The target is an OB-fold domain-containing protein from a gammaproteobacterium, possibly one domain of a longer chain: MNLKPSLITFILAACFSGNVLAQYTGPTTGQMHHLKEILEDSKDEQQVRIKGYLIEKTGDETYLFESDNHVISVEIEQEDFPRQEFNETHLIEITGEVDRDKGEQPEIEVDSITIVK

The starting binder is an antibody Fv: VH: EVQLQESGPSLVKPSQTLSLTCSVTGDSINDLSWSWIRKFPGNKLEYMGYIDDLGDTYYHPSLKSRISITRDTSKNQYYLQLNSVTTEDTATYYCARDGLRYWGQGTSVTVSS VL: DIVLTQSPATLSVTPGDSVSLSCRASQSVSYDLHWYQQKSHESPRLLIKYESIRVSGIPSRFSGSGSGTDFTLSINSVETEDFGMYFCQQNYNDVITFGGGTKLEIK

A model of the two together, with the target as the first chain:
């Protein structure tokens, strides 16, 4: 079983974010919300929060995610799925970060899934 | 289940403004993009434009001078206005959600004297 | 604009026949090609997204293939409810266009 780089990164980030030091309640910067812009302009490790649909399982932990007529491959570990069943007709919101390997299409390493409707 | 329903006049005179409403149930129009498409006599489909989750719009270049898409999120409705219509605007008009996965039933509009 | 040319314009078949409907793009649309069915007095119904992904609830007799500029919708063993119009649609560069359609009719 291969441990994915994003999982390791999250564990380290979670240790970092365990503090309740910041009281900023305004907009957060650096998080992208539209897949078209993510495909065109994002950098490796770019944070994302986007709504869309999981339209196909493509591998063991990989899926095709569609938002506003664009698609991207996403990686989702089994334990990150909600208990509530859903399919490609259900709108979901994902958070995660962009993974841009050399010579390959960008992917998203998913941190969370929320079923919107 | 998401449902979309078009409403508006079935007959409009040339040079007038065509105004259509799309009523959405089962989902919020604050999520993703919402489109207008029309089908001409002879089965030609034309994508007209969309309004996104921020209220920003895209319009097909051939319509940009005449088209307006707006929304009222409190009513969960979005709207098409097409100014200065001619008989060439006679078509069935559809509203549709993101990815064109869900379509309304369509409303037939005739532009005629 | 990217022009989608569908052929044949009309395809007459007997139920049980297997058929292929062609869509050719004027330039590459990669895999960003989608198929719709429209029966008389109905709205378009999405069949296939992104060249080959069948939407939930669409019978397995429908399948899509191709890439770049040449795409095919295949219907294995046509059934009576399959007769109607079929359209391809692309969204490769944010200017959505549709093909002119193929009418599938009973022989």
């Amino acid at each position: 079983m291969n441990l994915k780089p994003s999982l390791i990164t999250f564990i380290l980030a979670a240790c970092f974010s365990g503090n309740v030091l910041a009281q900023y309640t305004g907009p957060t910067t650096g998080q992208m919300h539209h897949l078209k812009e993510i495909l065109e302009d994002s950098k490796d490790e770019q944070q994302v929060r986007i709504k869309g649909y999981l339209i196909e399982k493509t591998g063991d932990e990989t899926y095709l995610f569609e938002s506003d007529n664009h698609v991207i491959s996403v990686e989702i570990e089994q334990e990150d799925f909600p208990r509530q069943e859903f399919n490609e007709t259900h709108l979901i919101e994902i958070t995660g970060e962009v993974d841009r390997d050399k010579g390959e299409q960008p992917e998203i390493e998913v941190d969370s899934i929320t079923i919107v409707k | 289940e998401v449902q979309l329903q078009e409403s508006g006049p079935s007959l409009v005179k040339p040079s007038q403004t065509l105004s259509l409403t799309c009523s959405v149930t089962g989902d919020s129009i604050n999520d993703l993009s919402w489109s207008w498409i029309r089908k001409f006599p002879g089965n030609k489909l034309e994508y007209m434009g969309y309004i996104d989750d921020l209220g920003d719009t895209y319009y097909h270049p051939s319509l940009k001078s005449r088209i307006s898409i707006t929304r009222d999120t409190s009513k969960n409705q979005y709207y098409l206005q097409l100014n200065s219509v001619t008989t060439e605007d006679t078509a069935t008009y559809y509203c549709a959600r993101d990815g064109l996965r869900y379509w309304g039933q369509g409303t037939s509009v005739t532009v005629s004297s | 604009d990217i022009v989608l040319t569908q052929s044949p314009a009309t395809l007459s078949v007997t139920p049980g026949d297997s058929v292929s409907l062609s869509c050719r793009a004027s330039q590459s649309v990669s895999y960003d090609l989608h198929w719709y069915q429209q029966k008389s007095h109905e709205s378009p119904r999405l069949l296939i997204k992104y060249e080959s992904i069948r939407v939930s609830g669409i019978p397995s007799r429908f399948s899509g293939s191709g890439s770049g500029t040449d795409f095919t919708l295949s219907i294995n063993s046509v059934e009576t409810e399959d007769f109607g119009m079929y359209f391809c649609q692309q969204n490769y560069n944010d200017v959505i266009t549709f093909g002119g359609g193929t009418k599938l009719e009973i022989k």

Binder residues carry H: for the heavy chain or L: for the light chain, and target residues have no prefix, so H33 is a target histidine. Numbering runs sequentially along each chain.

The site spans strands bearing K51, Y53, I55, E66, H70, V71 and L91, loop residues including H33, H34, D68, N69 and E88, and a helical stretch with K36 and E40. Each trial makes a replacement in the parent, the best design at that point. All structures and binding changes are computed predictions, unconfirmed by measurement.

## Trial 1: H:S33→N

H:S33→N is predicted to underperform the parent by a wide margin. In CDR-H1, the serine hydrogen-bonds to D68 through both its backbone and its hydroxyl. The variant cannot be placed reliably on the target, so its contacts are unknown. A longer amide may not fit where the short hydroxyl meets the carboxylate.

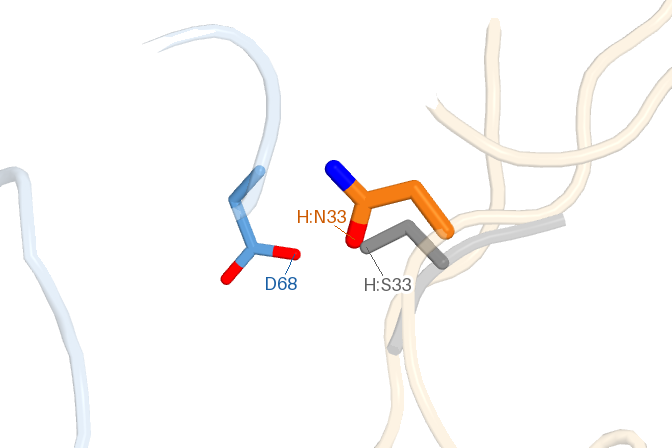
H:S33→N beside D68, with the old side chain in gray, the new one in orange and the target in blue. Here and below, any dashes link polar atoms that lie close in one sampled model; the text counts only contacts that most of the models share.

## Trial 2: L:I53→Y

The L:I53→Y variant's affinity is estimated to be far lower than the parent's. This CDR-L2 isoleucine rests against I55 and E56. Tyrosine leaves the binding geometry uncertain, perhaps because its long, flat ring is a poor substitute for a compact aliphatic group against this strand.

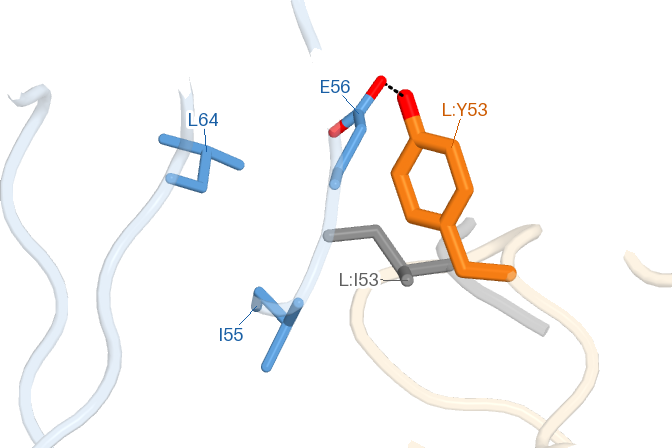
L:I53→Y with I55, E56 and L64.

## Trial 3: H:R101→N

Modelled binding by H:R101→N trails the parent's badly. The CDR-H3 arginine forms a salt bridge with E66, which a short, neutral asparagine cannot reproduce. No dependable complex emerges, however, so the lost bridge cannot be separated from other effects, such as a change in loop shape.

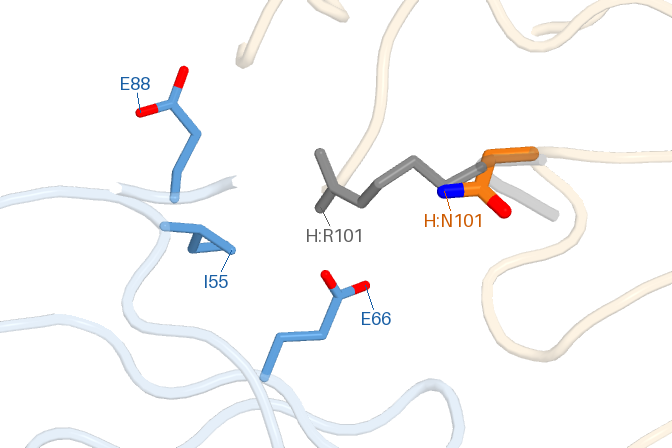
H:R101→N with I55, E66 and E88.

## Trial 4: L:D32→Y

L:D32→Y helps predicted binding and is carried forward. The CDR-L1 aspartate only grazes N69, whereas tyrosine lies against H70. Elsewhere, L:K49 gains packing on I55 and L:N91 loses it on N69. The ring probably helps by reaching a surface that the short acid leaves uncovered.

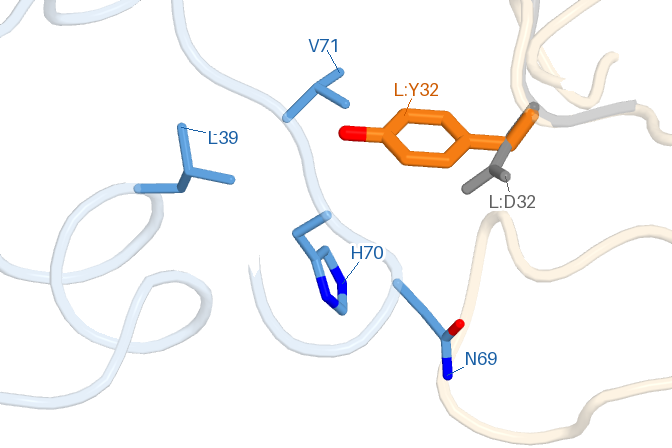
L:D32→Y with L39, N69, H70 and V71.

## Trial 5: H:D53→L

Bearing H:D53→L, the binder is expected to hold the target less strongly than the parent does. In CDR-H2, leucine turns a glancing contact with H34 into packing, and H:D52 also settles against that histidine. But H:L32 comes away from K51 and D68, and L:Y32 from H70. The local gain seems to cost more useful contacts across both chains.

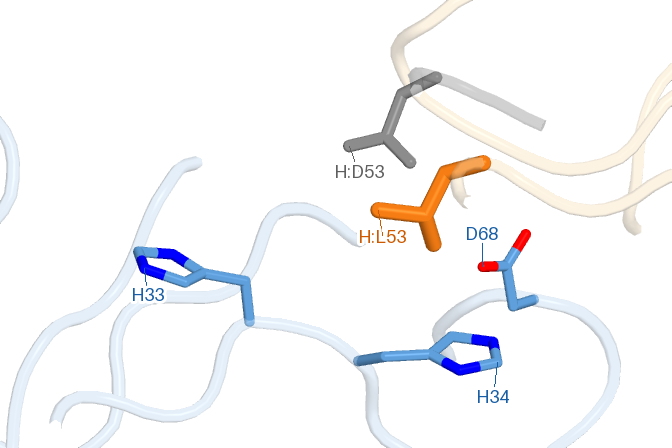
H:D53→L with H33, H34 and D68.

## Trial 6: H:R101→H

In the predictions, H:R101→H roughly matches the parent, which is retained. Arginine packs on Y53 here as well as pairing with E66, while histidine keeps no lasting hold on the target. L:S56 also loses its hydrogen bond to E88, and H:D27 picks up contact with K117.

The arginine's salt bridge therefore appears dispensable, at least with L:Y32 present. The contacts do not explain why histidine is tolerated when asparagine, tried in an earlier parent, is not.

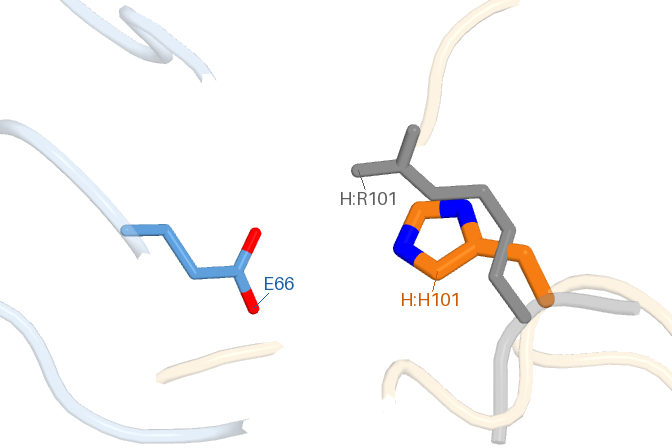
H:R101→H near E66, with the old binder laid onto the new pose.

## Trial 7: H:L32→F

The estimated affinity of H:L32→F falls below the parent's. This CDR-H1 leucine nestles among K51, Y53, D68 and L91. Phenylalanine keeps Y53 and L91 but trades K51 and D68 for K117.

Its neighbors shift too: H:D31 loses its K51 salt bridge and L91 packing, and H:S33 its backbone bond to D68. New contacts, from H:D31 to V116, H:D53 to K51 and H:D98 to Y53, do not make up the difference. The larger ring likely pushes the loop out of register.

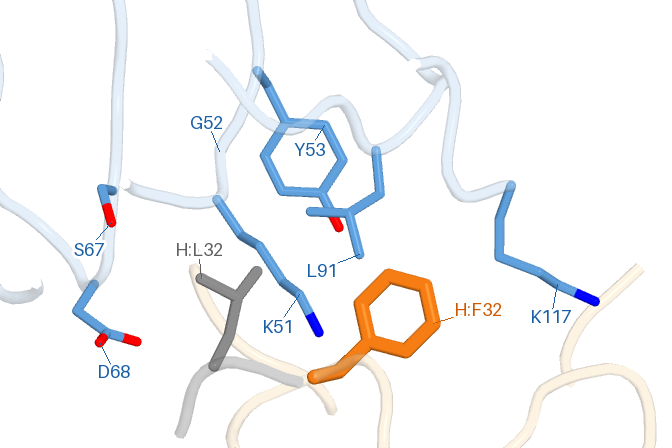
H:L32→F among K51, Y53, D68, L91 and K117.

## Trial 8: L:Y50→S

Computed binding by L:Y50→S lags far behind the parent's. The CDR-L2 tyrosine covers I55, E66 and V71 and hydrogen-bonds to E66. With serine, the model finds no convincing way to dock the binder. A hydroxyl alone is evidently insufficient, presumably because the ring supplies both the reach and the nonpolar surface.

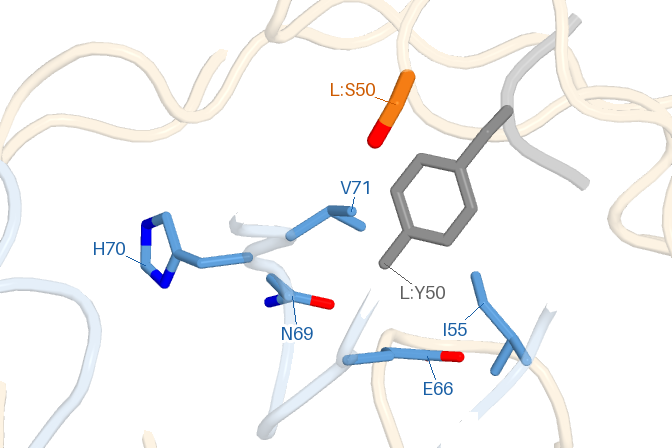
L:Y50→S with I55, E66, N69, H70 and V71.

## Trial 9: H:D98→F

H:D98→F neither helps nor hurts predicted binding appreciably, so the parent stays. This CDR-H3 aspartate hydrogen-bonds to the backbone of D68 but sits close to that residue's negative charge. Phenylalanine removes both the bond and the repulsion and packs on D68 and N69, while L:N91 regains its packing on N69. The gains and losses may simply cancel.

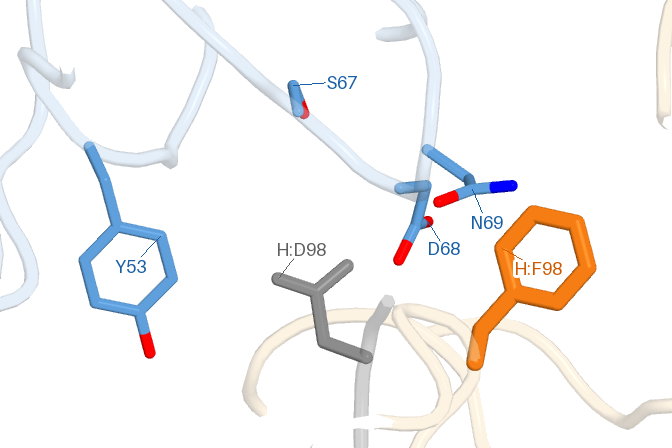
H:D98→F with Y53, S67, D68 and N69.

## Trial 10: L:Y32→A

With L:Y32→A, the binder is predicted to bind much less strongly than the parent. Alanine cannot reach H70, and neighboring L:Y31 loses its packing on V71. Since alanine is also uncharged, the benefit of tyrosine over the original aspartate probably comes from the ring rather than from removing an acid.

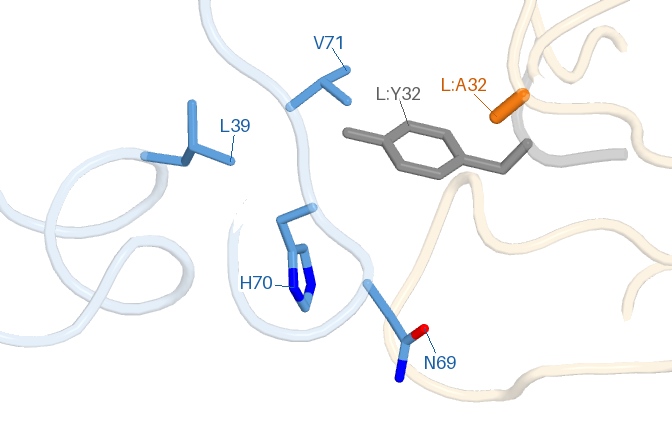
L:Y32→A with L39, N69, H70 and V71.

## Trial 11: H:L54→D

H:L54→D outperforms the parent in the model and joins L:Y32 in the new parent. The CDR-H2 leucine leans on H34, whereas aspartate hydrogen-bonds to H33. A carboxylate is a good partner for a histidine's ring NH. Together with trial 5, this suggests that the histidine loop suits polar partners better than hydrophobic ones.

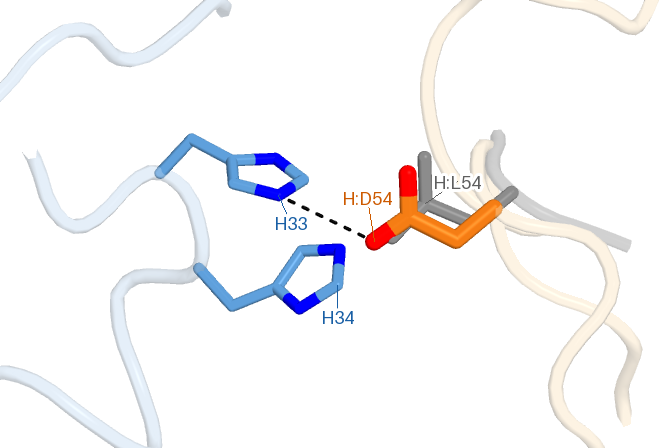
H:L54→D with H33 and H34.

## Trial 12: H:D52→N

The H:D52→N variant's estimated affinity is close to the parent's, and the replacement is not kept. Aspartate and asparagine both merely brush H34. The charge at this CDR-H2 position seems to matter little.

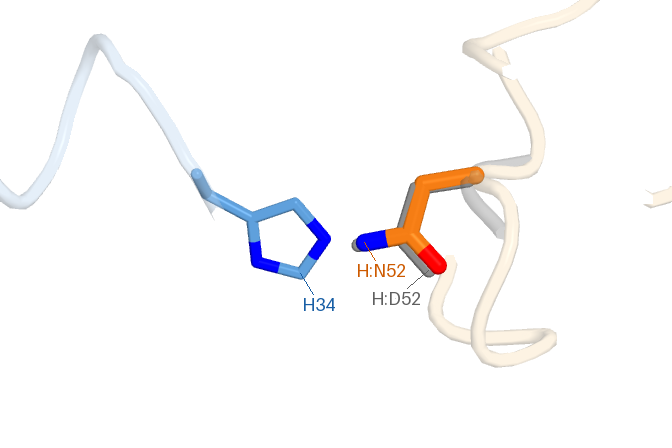
H:D52→N beside H34.

## Trial 13: H:D98→S

Predicted binding by H:D98→S resembles that of the parent, which is unchanged. Here the aspartate packs on D68 and bonds to the backbones of D68 and N69. Serine gives up those backbone bonds but still packs on D68 and hydrogen-bonds to it, without the charge conflict.

In the light chain, L:Y32 gains contact with V71 and L:I53 with I55 and E56, while L:Y50 loses its packing on N69. As with phenylalanine, removing the charge does not suffice for a gain.

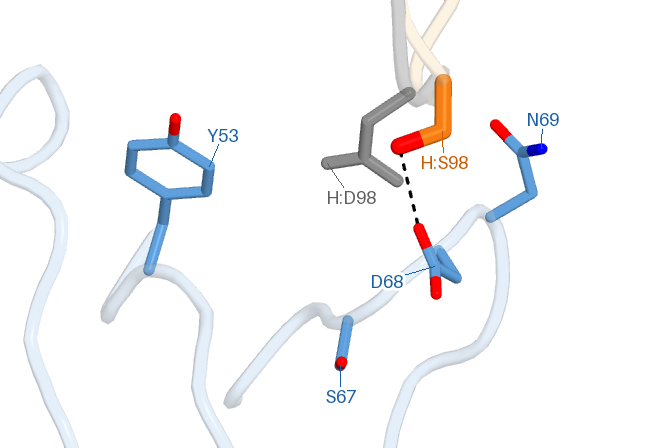
H:D98→S with Y53, S67, D68 and N69.

## Trial 14: H:D98→M

H:D98→M improves computed binding and is carried forward alongside L:Y32 and H:D54. Methionine exchanges the aspartate's backbone bonds and charge repulsion for packing on D68 and N69. H:R97 now packs on Y53 and L:N91 on N69, though H:G99 loses its backbone bond to N69.

Phenylalanine reaches the same target residues without a gain, albeit in an earlier parent, so the contacts alone do not explain the difference. A flexible chain may follow this loop better than a rigid ring while covering more of it than serine.

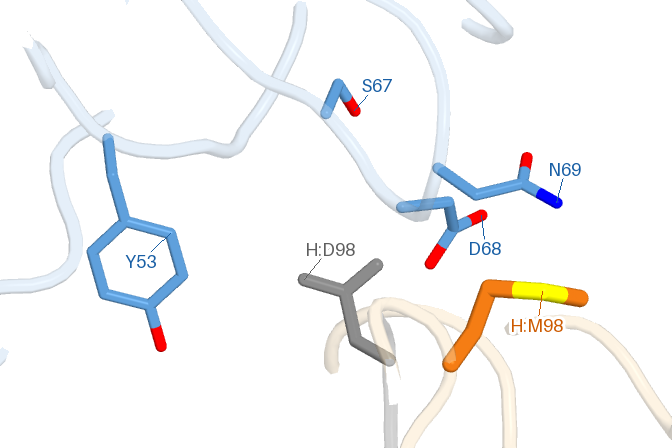
H:D98→M with Y53, S67, D68 and N69.

## Trial 15: H:G55→A

Bearing H:G55→A, the binder is expected to bind about as strongly as the parent, which is retained. Neither residue makes sustained contact with the target, and CDR-H2 appears to accommodate the extra methyl group.

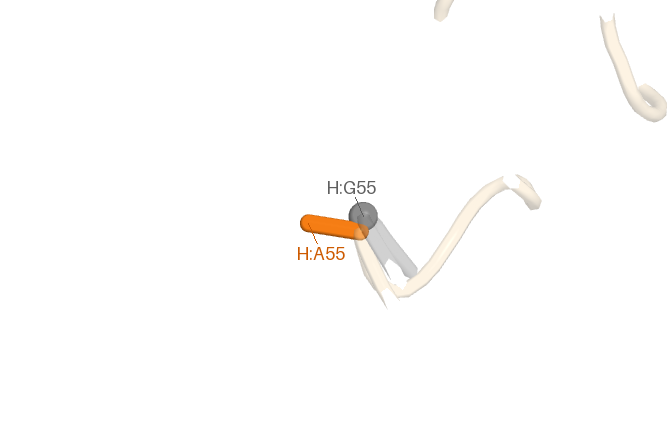
H:G55→A, with no target residue close enough to be drawn.

## Trial 16: H:L32→K

H:L32→K is predicted to fall far short of the parent. Leucine's packing on K51, Y53, D68 and L91 gives way to a complex too uncertain to interpret. Although lysine could in principle pair with D68, it would bring a positive charge near K51 and into a partly nonpolar patch. With trial 7, this suggests that both shape and hydrophobicity matter here.

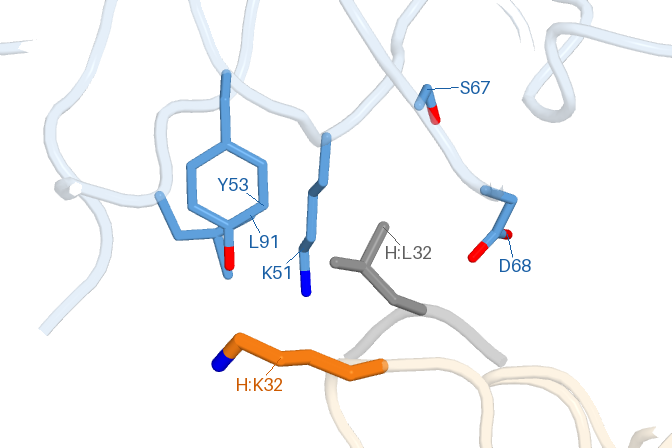
H:L32→K among K51, Y53, S67, D68 and L91.

## The final design

The best design overall is the trial 14 variant, which carries L:D32→Y/H:L54→D/H:D98→M: VH: EVQLQESGPSLVKPSQTLSLTCSVTGDSINDLSWSWIRKFPGNKLEYMGYIDDDGDTYYHPSLKSRISITRDTSKNQYYLQLNSVTTEDTATYYCARMGLRYWGQGTSVTVSS VL: DIVLTQSPATLSVTPGDSVSLSCRASQSVSYYLHWYQQKSHESPRLLIKYESIRVSGIPSRFSGSGSGTDFTLSINSVETEDFGMYFCQQNYNDVITFGGGTKLEIK

Its predicted binding is far better than the starting binder's, and its interface is modelled with confidence.

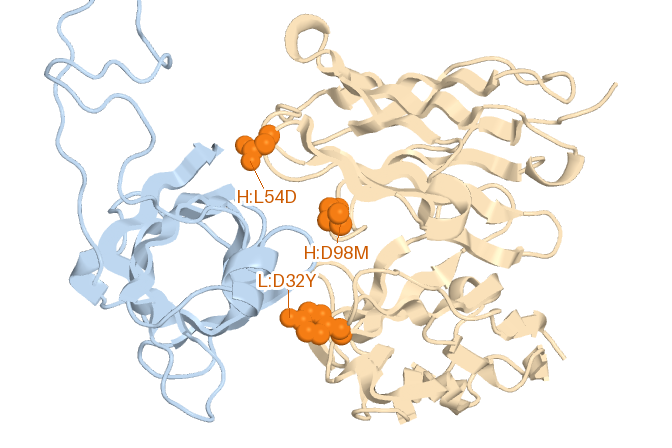
The whole final complex, with the target in pale blue, the binder in pale orange and the side chains that differ from the start as orange spheres.

## What this target wants

The predictions favor an interface built around the target's E66 to V71 segment and the strand beside it. On the heavy chain, they favor leucine at H:32 against K51, Y53, D68 and L91, and a small hydroxyl at H:33 for D68. Flexible, uncharged methionine does best at H:98, over D68 and N69. Aspartates at H:53 and H:54 suit the histidine loop, bonding to H34 and H33 in the final model.

On the light chain, they favor tyrosine at L:50 across I55, E66 and V71, tyrosine at L:32 against H70, and compact isoleucine at L:53, although its own contacts vary between models. Salt bridges from H:D31 to K51, L:K49 to E66 and L:D94 to K36 are present at both start and finish but are not tested directly. H:52 and H:55 tolerate the conservative replacements tried, and H:101 accepts arginine or histidine.

The predictions disfavor shrinking the L:32 or L:50 tyrosine, placing a ring or positive charge at H:32, enlarging H:33 or L:53, putting asparagine at H:101, and facing the histidine loop with leucine. Added packing is a poor trade when it dislodges CDR-H1 from K51 and D68.